Engineer: The target is a domain of rodent SH3 and multiple ankyrin repeat domains protein 3: GPGSEFDTRHETREDRTKRLFRHYTVGSYDSLTSHSDYVIDDKVAILQKRDHEGFGFVLRGAKAETPIEEFTPTPAFPALQYLESVDVEGVAWRAGLRTGDFLIEVNGVNVVKVGHKQVVGLIRQGGNRLVMKVVSVTR

The starting design is a 63-residue minibinder: QLKEEFKKALKEESKKNGISESEKEIFEKFIEILFEDEDFDEKTAKFFLKLIENNLLDSVRIQ

The predicted pose of the binder on its target:
Amino acid sequence: GPGSEFDTRHETREDRTKRLFRHYTVGSYDSLTSHSDYVIDDKVAILQKRDHEGFGFVLRGAKAETPIEEFTPTPAFPALQYLESVDVEGVAWRAGLRTGDFLIEVNGVNVVKVGHKQVVGLIRQGGNRLVMKVVSVTR
Amino acid sequence: QLKEEFKKALKEESKKNGISESEKEIFEKFIEILFEDEDFDEKTAKFFLKLIENNLLDSVRIQ
């Protein structure tokens, strides 16, 4: 029928992402093998803070002086900016963010190939509210 | 070879500028992902090494 091989050639973005992540994550055990068995997960975090507190994370990543056009996202290094640390029980932690998460979107804006200062600006534009899409890699 | 250059860059960065314990853990994770898989990603490893060696990484606490 109409859903045959041509439909598999036009796989959705979600399907392609799952195939790539499955390649890197299959077969995780305590005594790990010659393959790195990582779980790679997309997360959307909604952060709401009070005026007198912080979001509870440190952002680290590539400066705008970096030759960003040479950067190609991969599952191992999916974006230029990542969470250097996340305060346990802080706003970001409670929203599900963890150390090592890479930033994909900030307040609806794709930041995969965006320099550090510009991303900080996007975060600060939202005041006490921040919505981020991140990629989390665990072993 | 790239793995050893990456480790050397981490040691030099730690001596010059200091790095946090959490960032050391992140770099060790990157080493495992980039170099311990059967599909070694040389281009990505070289890019990240360039960031470290040329002080092209910034950090800021988000208030």

How does it sit?

Analyst: The binder's tail pairs as a strand with the target's backbone at F55, F57 and L59, placing binder I62 in a hydrophobic pocket. Its second and third helices cover a neighbouring surface that includes target A76, F77 and L80. Every structure here, and every gain, loss or tie, is computed rather than measured. Each round is compared with the parent, the best design so far.

Engineer: Round 1 mutates the binder with E32W and T44S. In helix 2, E32 forms a salt bridge with target R139; in helix 3, T44 rests on target F77. Is that likely to hurt the interaction?

Analyst: No, predicted binding stays about the same, so the parent stands. W32 lies against target S34 and H35, while S44 keeps F77 and hydrogen-bonds to target T74. The new contacts may offset the lost bridge.

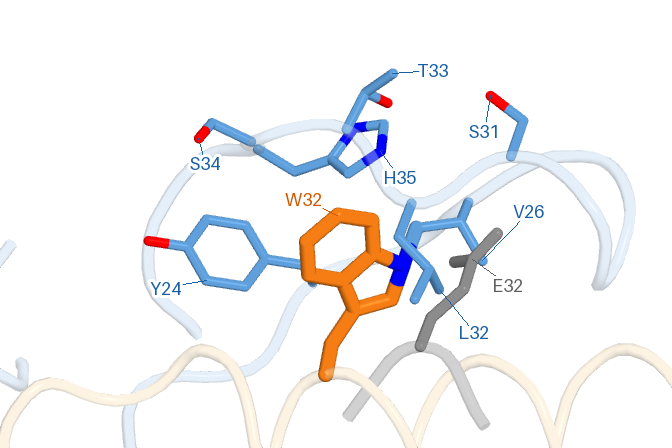
E32W near target S34 and H35, with the old side chain gray, the new one orange and target residues blue. Here and below, any dashes link polar atoms that lie close in one sampled model; only those that persist from model to model count as bonds in the text.

Engineer: Round 2 tries D41Y and L57D, both in loops. D41 grazes target T74, and L57 lies against target R60 and G61. Characterise the outcome.

Analyst: Severely impaired binding is predicted, and both are dropped. No reliable pose emerges, so there are no contacts to explain the loss or single out either mutation.

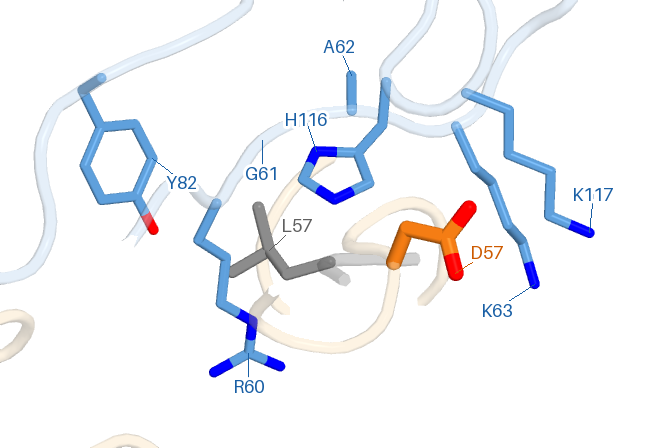
L57D with target R60, G61 and K63.

Engineer: Round 3 brings D58E and Q63N. Loop residue D58 pairs its backbone with target G61 and touches target K63 and H116. Terminal Q63 only brushes the target. Do these tend to improve or spoil binding?

Analyst: They improve it in the predictions, and both carry forward. E58 and N63 keep the same contacts, so the cause is unclear, though binder E13 gains a salt bridge with target R60.

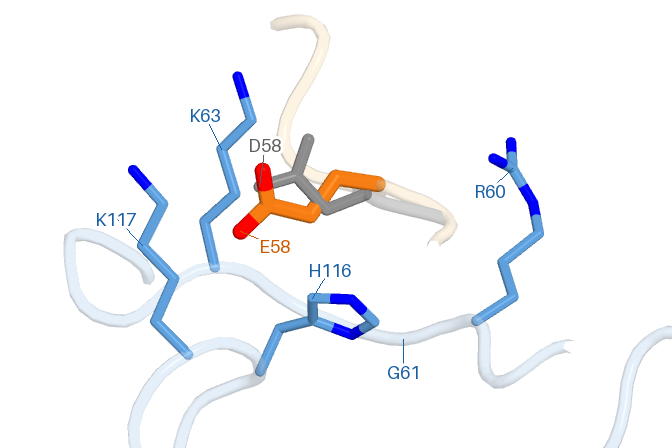
D58E beside target G61, K63 and H116.

Engineer: Round 4 pairs F47Y with L57A. In helix 3, F47 sits against target T66, E70, F71, F77 and L80, while L57 still meets R60 and G61. Is binding better?

Analyst: No, it is predicted to be far worse, and neither stays. The pose shifts, Y47 has no stable target contact, and A57 keeps only G61. A hydroxyl may suit that largely hydrophobic patch poorly, but the truncation at 57 could also be responsible.

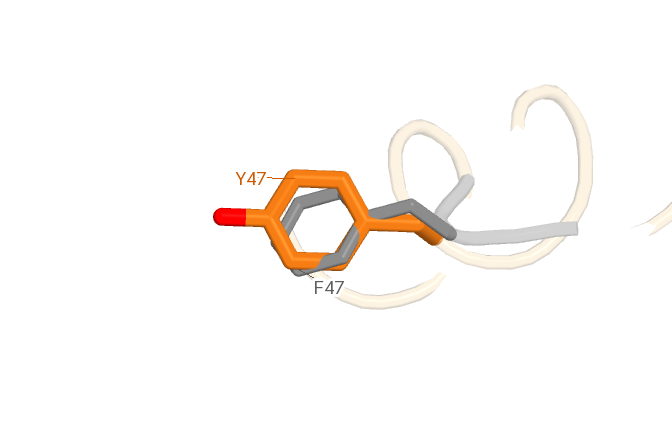
F47Y, with the old binder laid onto the new pose and no target residue close enough to draw.

Engineer: Round 5 is E58H with V60T. E58 contacts target G61, K63 and H116. Strand residue V60 pairs with target L59 and packs against target V120. Are these likely to hurt?

Analyst: Yes, they likely weaken modelled binding, so the parent is unchanged. Both keep their contacts and add hydrogen bonds to H116. Those may not repay a polar group beside V120 or the lost negative charge near K63.

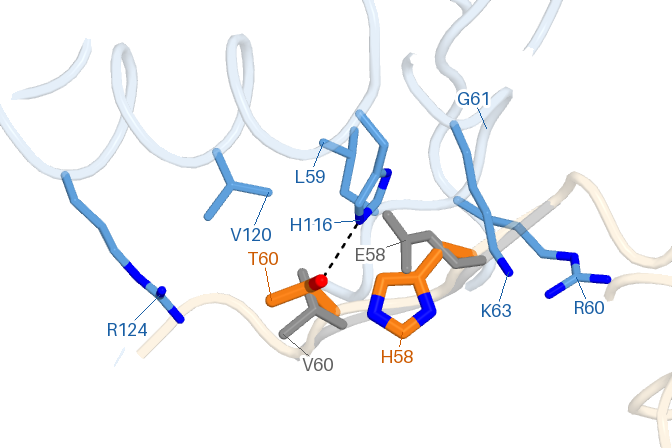
E58H and V60T among target K63, H116 and V120.

Engineer: Round 6 makes F30Q, in helix 2, where the ring lies on target A76 and F77. Characterise the result.

Analyst: Improved binding is predicted, and Q30 joins the parent. It retains both contacts, reaches target F102 and hydrogen-bonds to the backbone of A76. Binder F27 also settles against target F77 and Y82. Glutamine probably suits this spot because it packs while satisfying a backbone group, which phenylalanine cannot do.

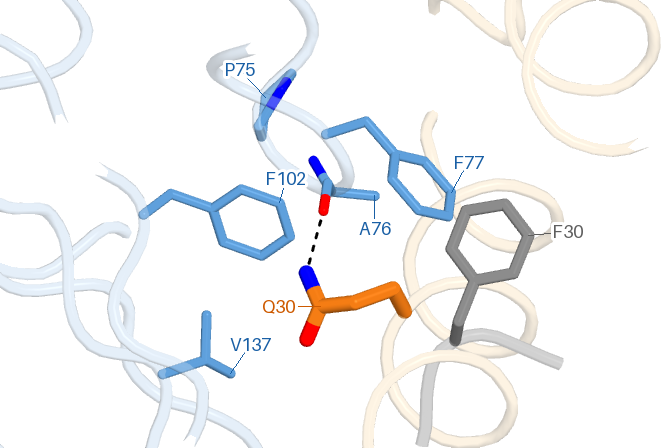
F30Q with target A76, F77 and F102.

Engineer: Round 7 tests F48L, in helix 3. F48 touches target F71 and F77. Does that tend to improve or spoil binding?

Analyst: It spoils predicted binding badly and is discarded. L48 loses F71, and binder F27 and Q30 both lose F77. Leucine seems too small to hold this aromatic cluster together.

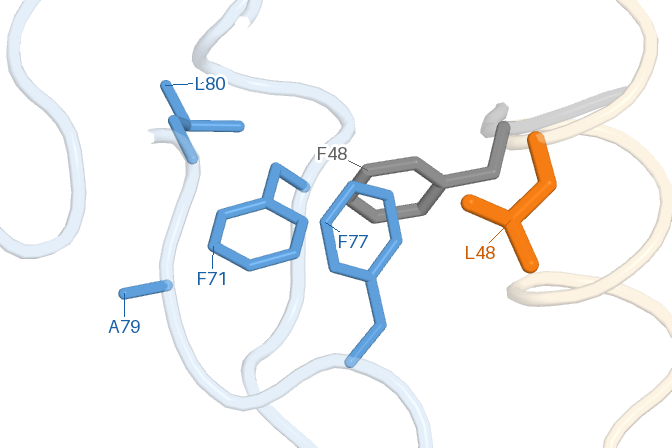
F48L near target F71 and F77.

Engineer: Round 8 is I62F. This strand residue pairs with the target's backbone at F55 and F57 and packs against both, plus L59, V120 and I123. Is binding better?

Analyst: No, it is computed to be worse, so isoleucine stays. F62 adds a backbone hydrogen bond to target G56 but stops packing on F55. The ring may fit this pocket less neatly.

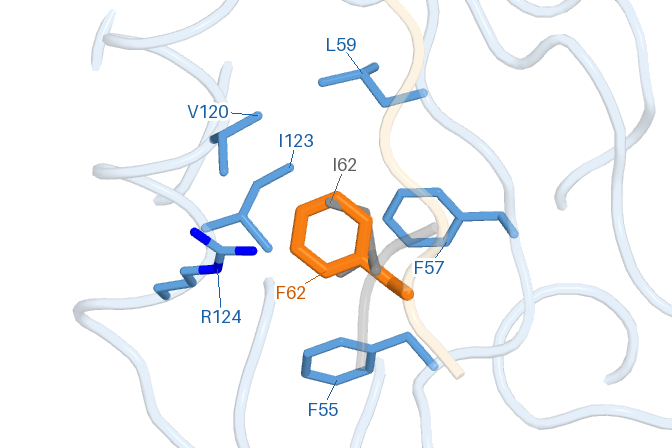
I62F among target F55, F57, L59, V120 and I123.

Engineer: Round 9 combines F48W and L57S. F48 meets target F71 and F77, and L57 meets target R60 and G61. Is this likely to hurt?

Analyst: No, it is expected to help, and both enter the parent. W48 keeps both aromatic partners and adds target L80. S57 stays against G61 and hydrogen-bonds to R60. A larger ring filling the patch would fit the leucine result, but the credit cannot be separated from serine's.

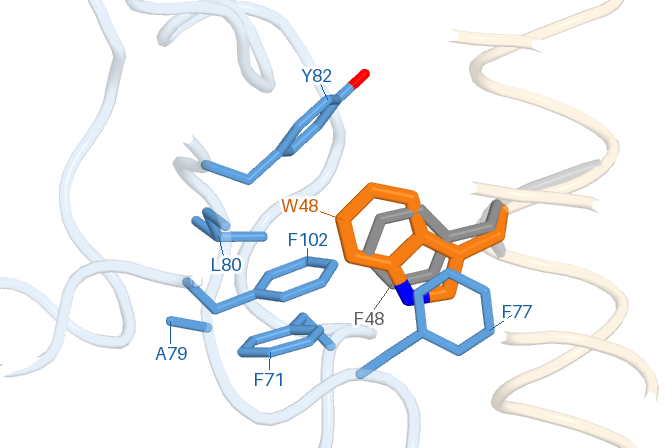
F48W against target F71, F77 and L80.

Engineer: Round 10 tries D37S, in a loop that just skims target P75. Characterise the outcome.

Analyst: Improved binding, as modelled, so S37 is kept. It has no lasting target contact, leaving the gain without a direct explanation. Elsewhere, W48 reaches target F102 and binder G18 hydrogen-bonds to target R60, so the effect may be indirect.

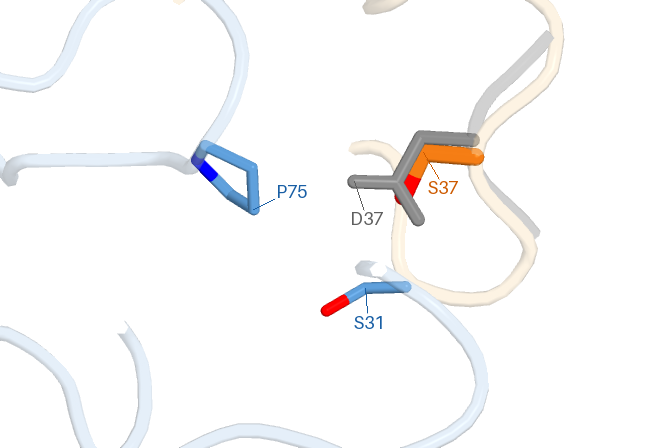
D37S near target S31 and P75.

Engineer: Round 11 is V60E. The valine pairs with target L59 and now touches target H116 and V120. Does the mutation tend to improve or spoil binding?

Analyst: It spoils it heavily in the predictions, and valine remains. E60 keeps the pairing and V120 and forms a salt bridge with target R124, but loses H116. Together with the threonine variant, this suggests the site prefers a nonpolar side chain, even when polar partners are available.

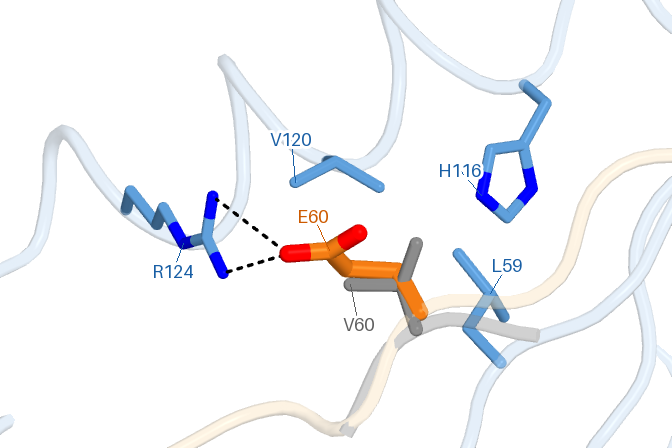
V60E with target H116, V120 and R124.

Engineer: Round 12 makes F27I and I62Q. In helix 2, F27 lies on target F77 and Y82, while I62 fills its hydrophobic pocket. Is binding better?

Analyst: No, it is predicted to be much worse, and neither is kept. I27 loses F77. Q62 preserves the backbone pairing but no longer packs on target F55 or L59. Burying an amide is probably costly, though losing the ring at 27 may contribute too.

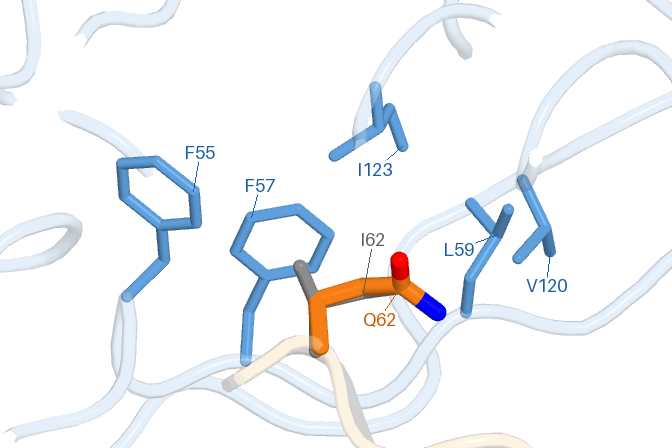
I62Q among target F55, F57, L59, V120 and I123.

Engineer: Round 13 tests L34F and L56Q. In helix 2, L34 touches target A76 and F77. Loop residue L56 covers target R60, G61 and Y82. Are they likely to hurt?

Analyst: Yes, modelled binding falls sharply, so the parent stands. F34 keeps its partners and adds target T74. Q56 leaves all its old ones, instead touching target T66 and pairing with the backbone of target K63. Losing leucine's nonpolar cover is a plausible cause, but crowding by F34 cannot be excluded.

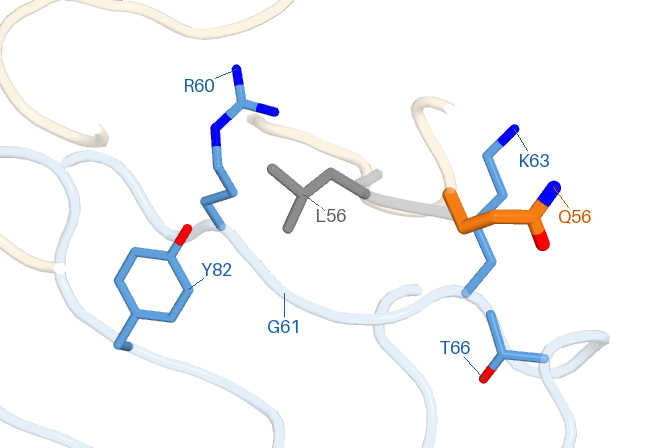
L56Q with target R60, G61, K63, T66 and Y82.

Engineer: Round 14 puts T44Q together with I62F. T44 now rests on target T74, and I62 occupies the same pocket. Characterise the result.

Analyst: Essentially unchanged binding is predicted, and neither carries forward. Q44 hydrogen-bonds to the target's backbone at E70 and T72 and packs on F71, T72 and T74. F62 gains the bond to target G56 but loses L59. The mutations could be cancelling out, or each could matter little.

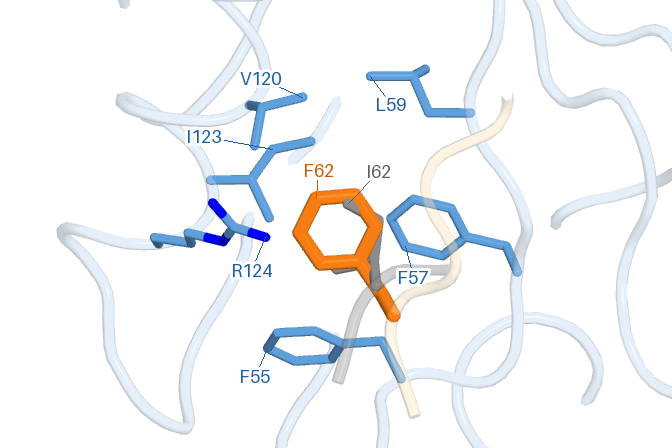
I62F near target F55, F57, L59 and V120.

Engineer: Round 15 is K29E, in helix 2. The lysine lies along target Y38 and V137. Does that tend to improve or spoil binding?

Analyst: It tends to spoil computed binding, so lysine stays. E29 leaves both for target R139, hydrogen-bonding to its backbone, and binder E36 forms a salt bridge with that arginine. Lysine's long hydrocarbon stem probably contributes more than these exposed polar contacts do.

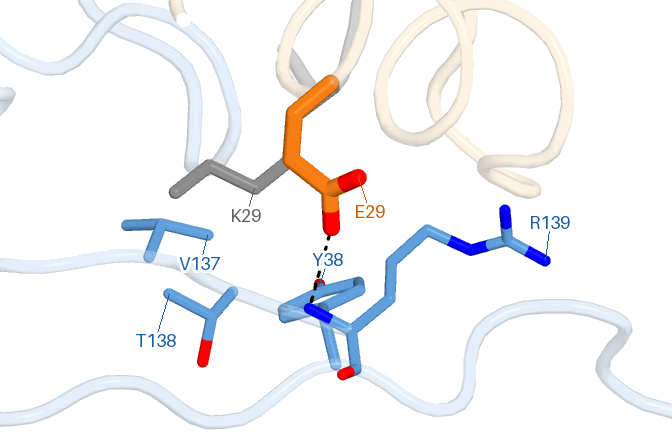
K29E with target Y38, V137 and R139.

Engineer: Round 16 tries I62F alone on the current parent, where I62 still packs against target F55, F57, L59, V120 and I123. Is binding better?

Analyst: Not better; it is predicted to be about the same, and isoleucine stays. F62 again bonds to G56, keeping F55 but losing L59. Its effect apparently depends on the surrounding design: worse earlier, tolerated here, never an improvement.

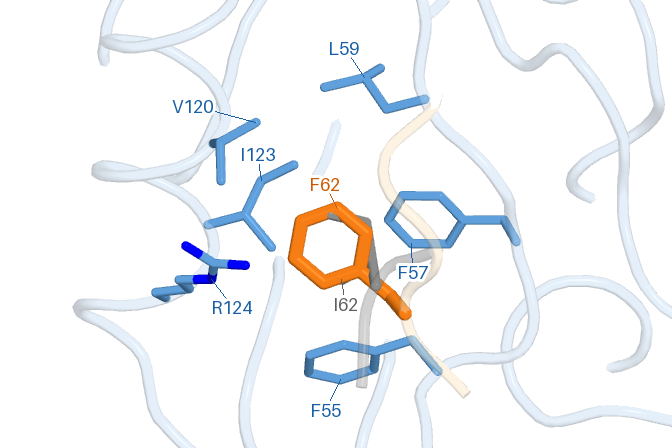
I62F with target F55, F57, L59, V120 and I123.

Engineer: Which design is best overall?

Analyst: The one from round 10, carrying F30Q, D37S, F48W, L57S, D58E and Q63N. It is predicted to bind far better than the start, with a confidently modelled interface.

Its sequence is: QLKEEFKKALKEESKKNGISESEKEIFEKQIEILFESEDFDEKTAKFWLKLIENNLSESVRIN

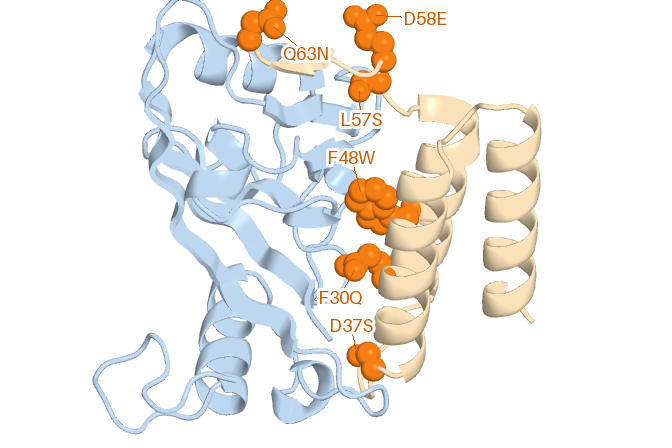
The final complex, with the target pale blue, the binder pale orange and side chains that differ from the start as orange spheres.

Engineer: What does this target want from a binder?

Analyst: The predictions favor a paired strand with nonpolar side chains: valine at binder position 60 against target V120, and isoleucine at 62 in the pocket. They also favor a large aromatic at 48 against target F71, F77 and L80, glutamine at 30 to bond with the backbone of target A76, and lysine at 29 along target Y38 and V137. Binder F27, F47 and L56 look worth retaining, and serine suits 57, although those positions changed only in pairs.

The predictions argue against polar groups at 60, probably also at 62, shrinking 48, and trading established packing for a new salt bridge or hydrogen bond.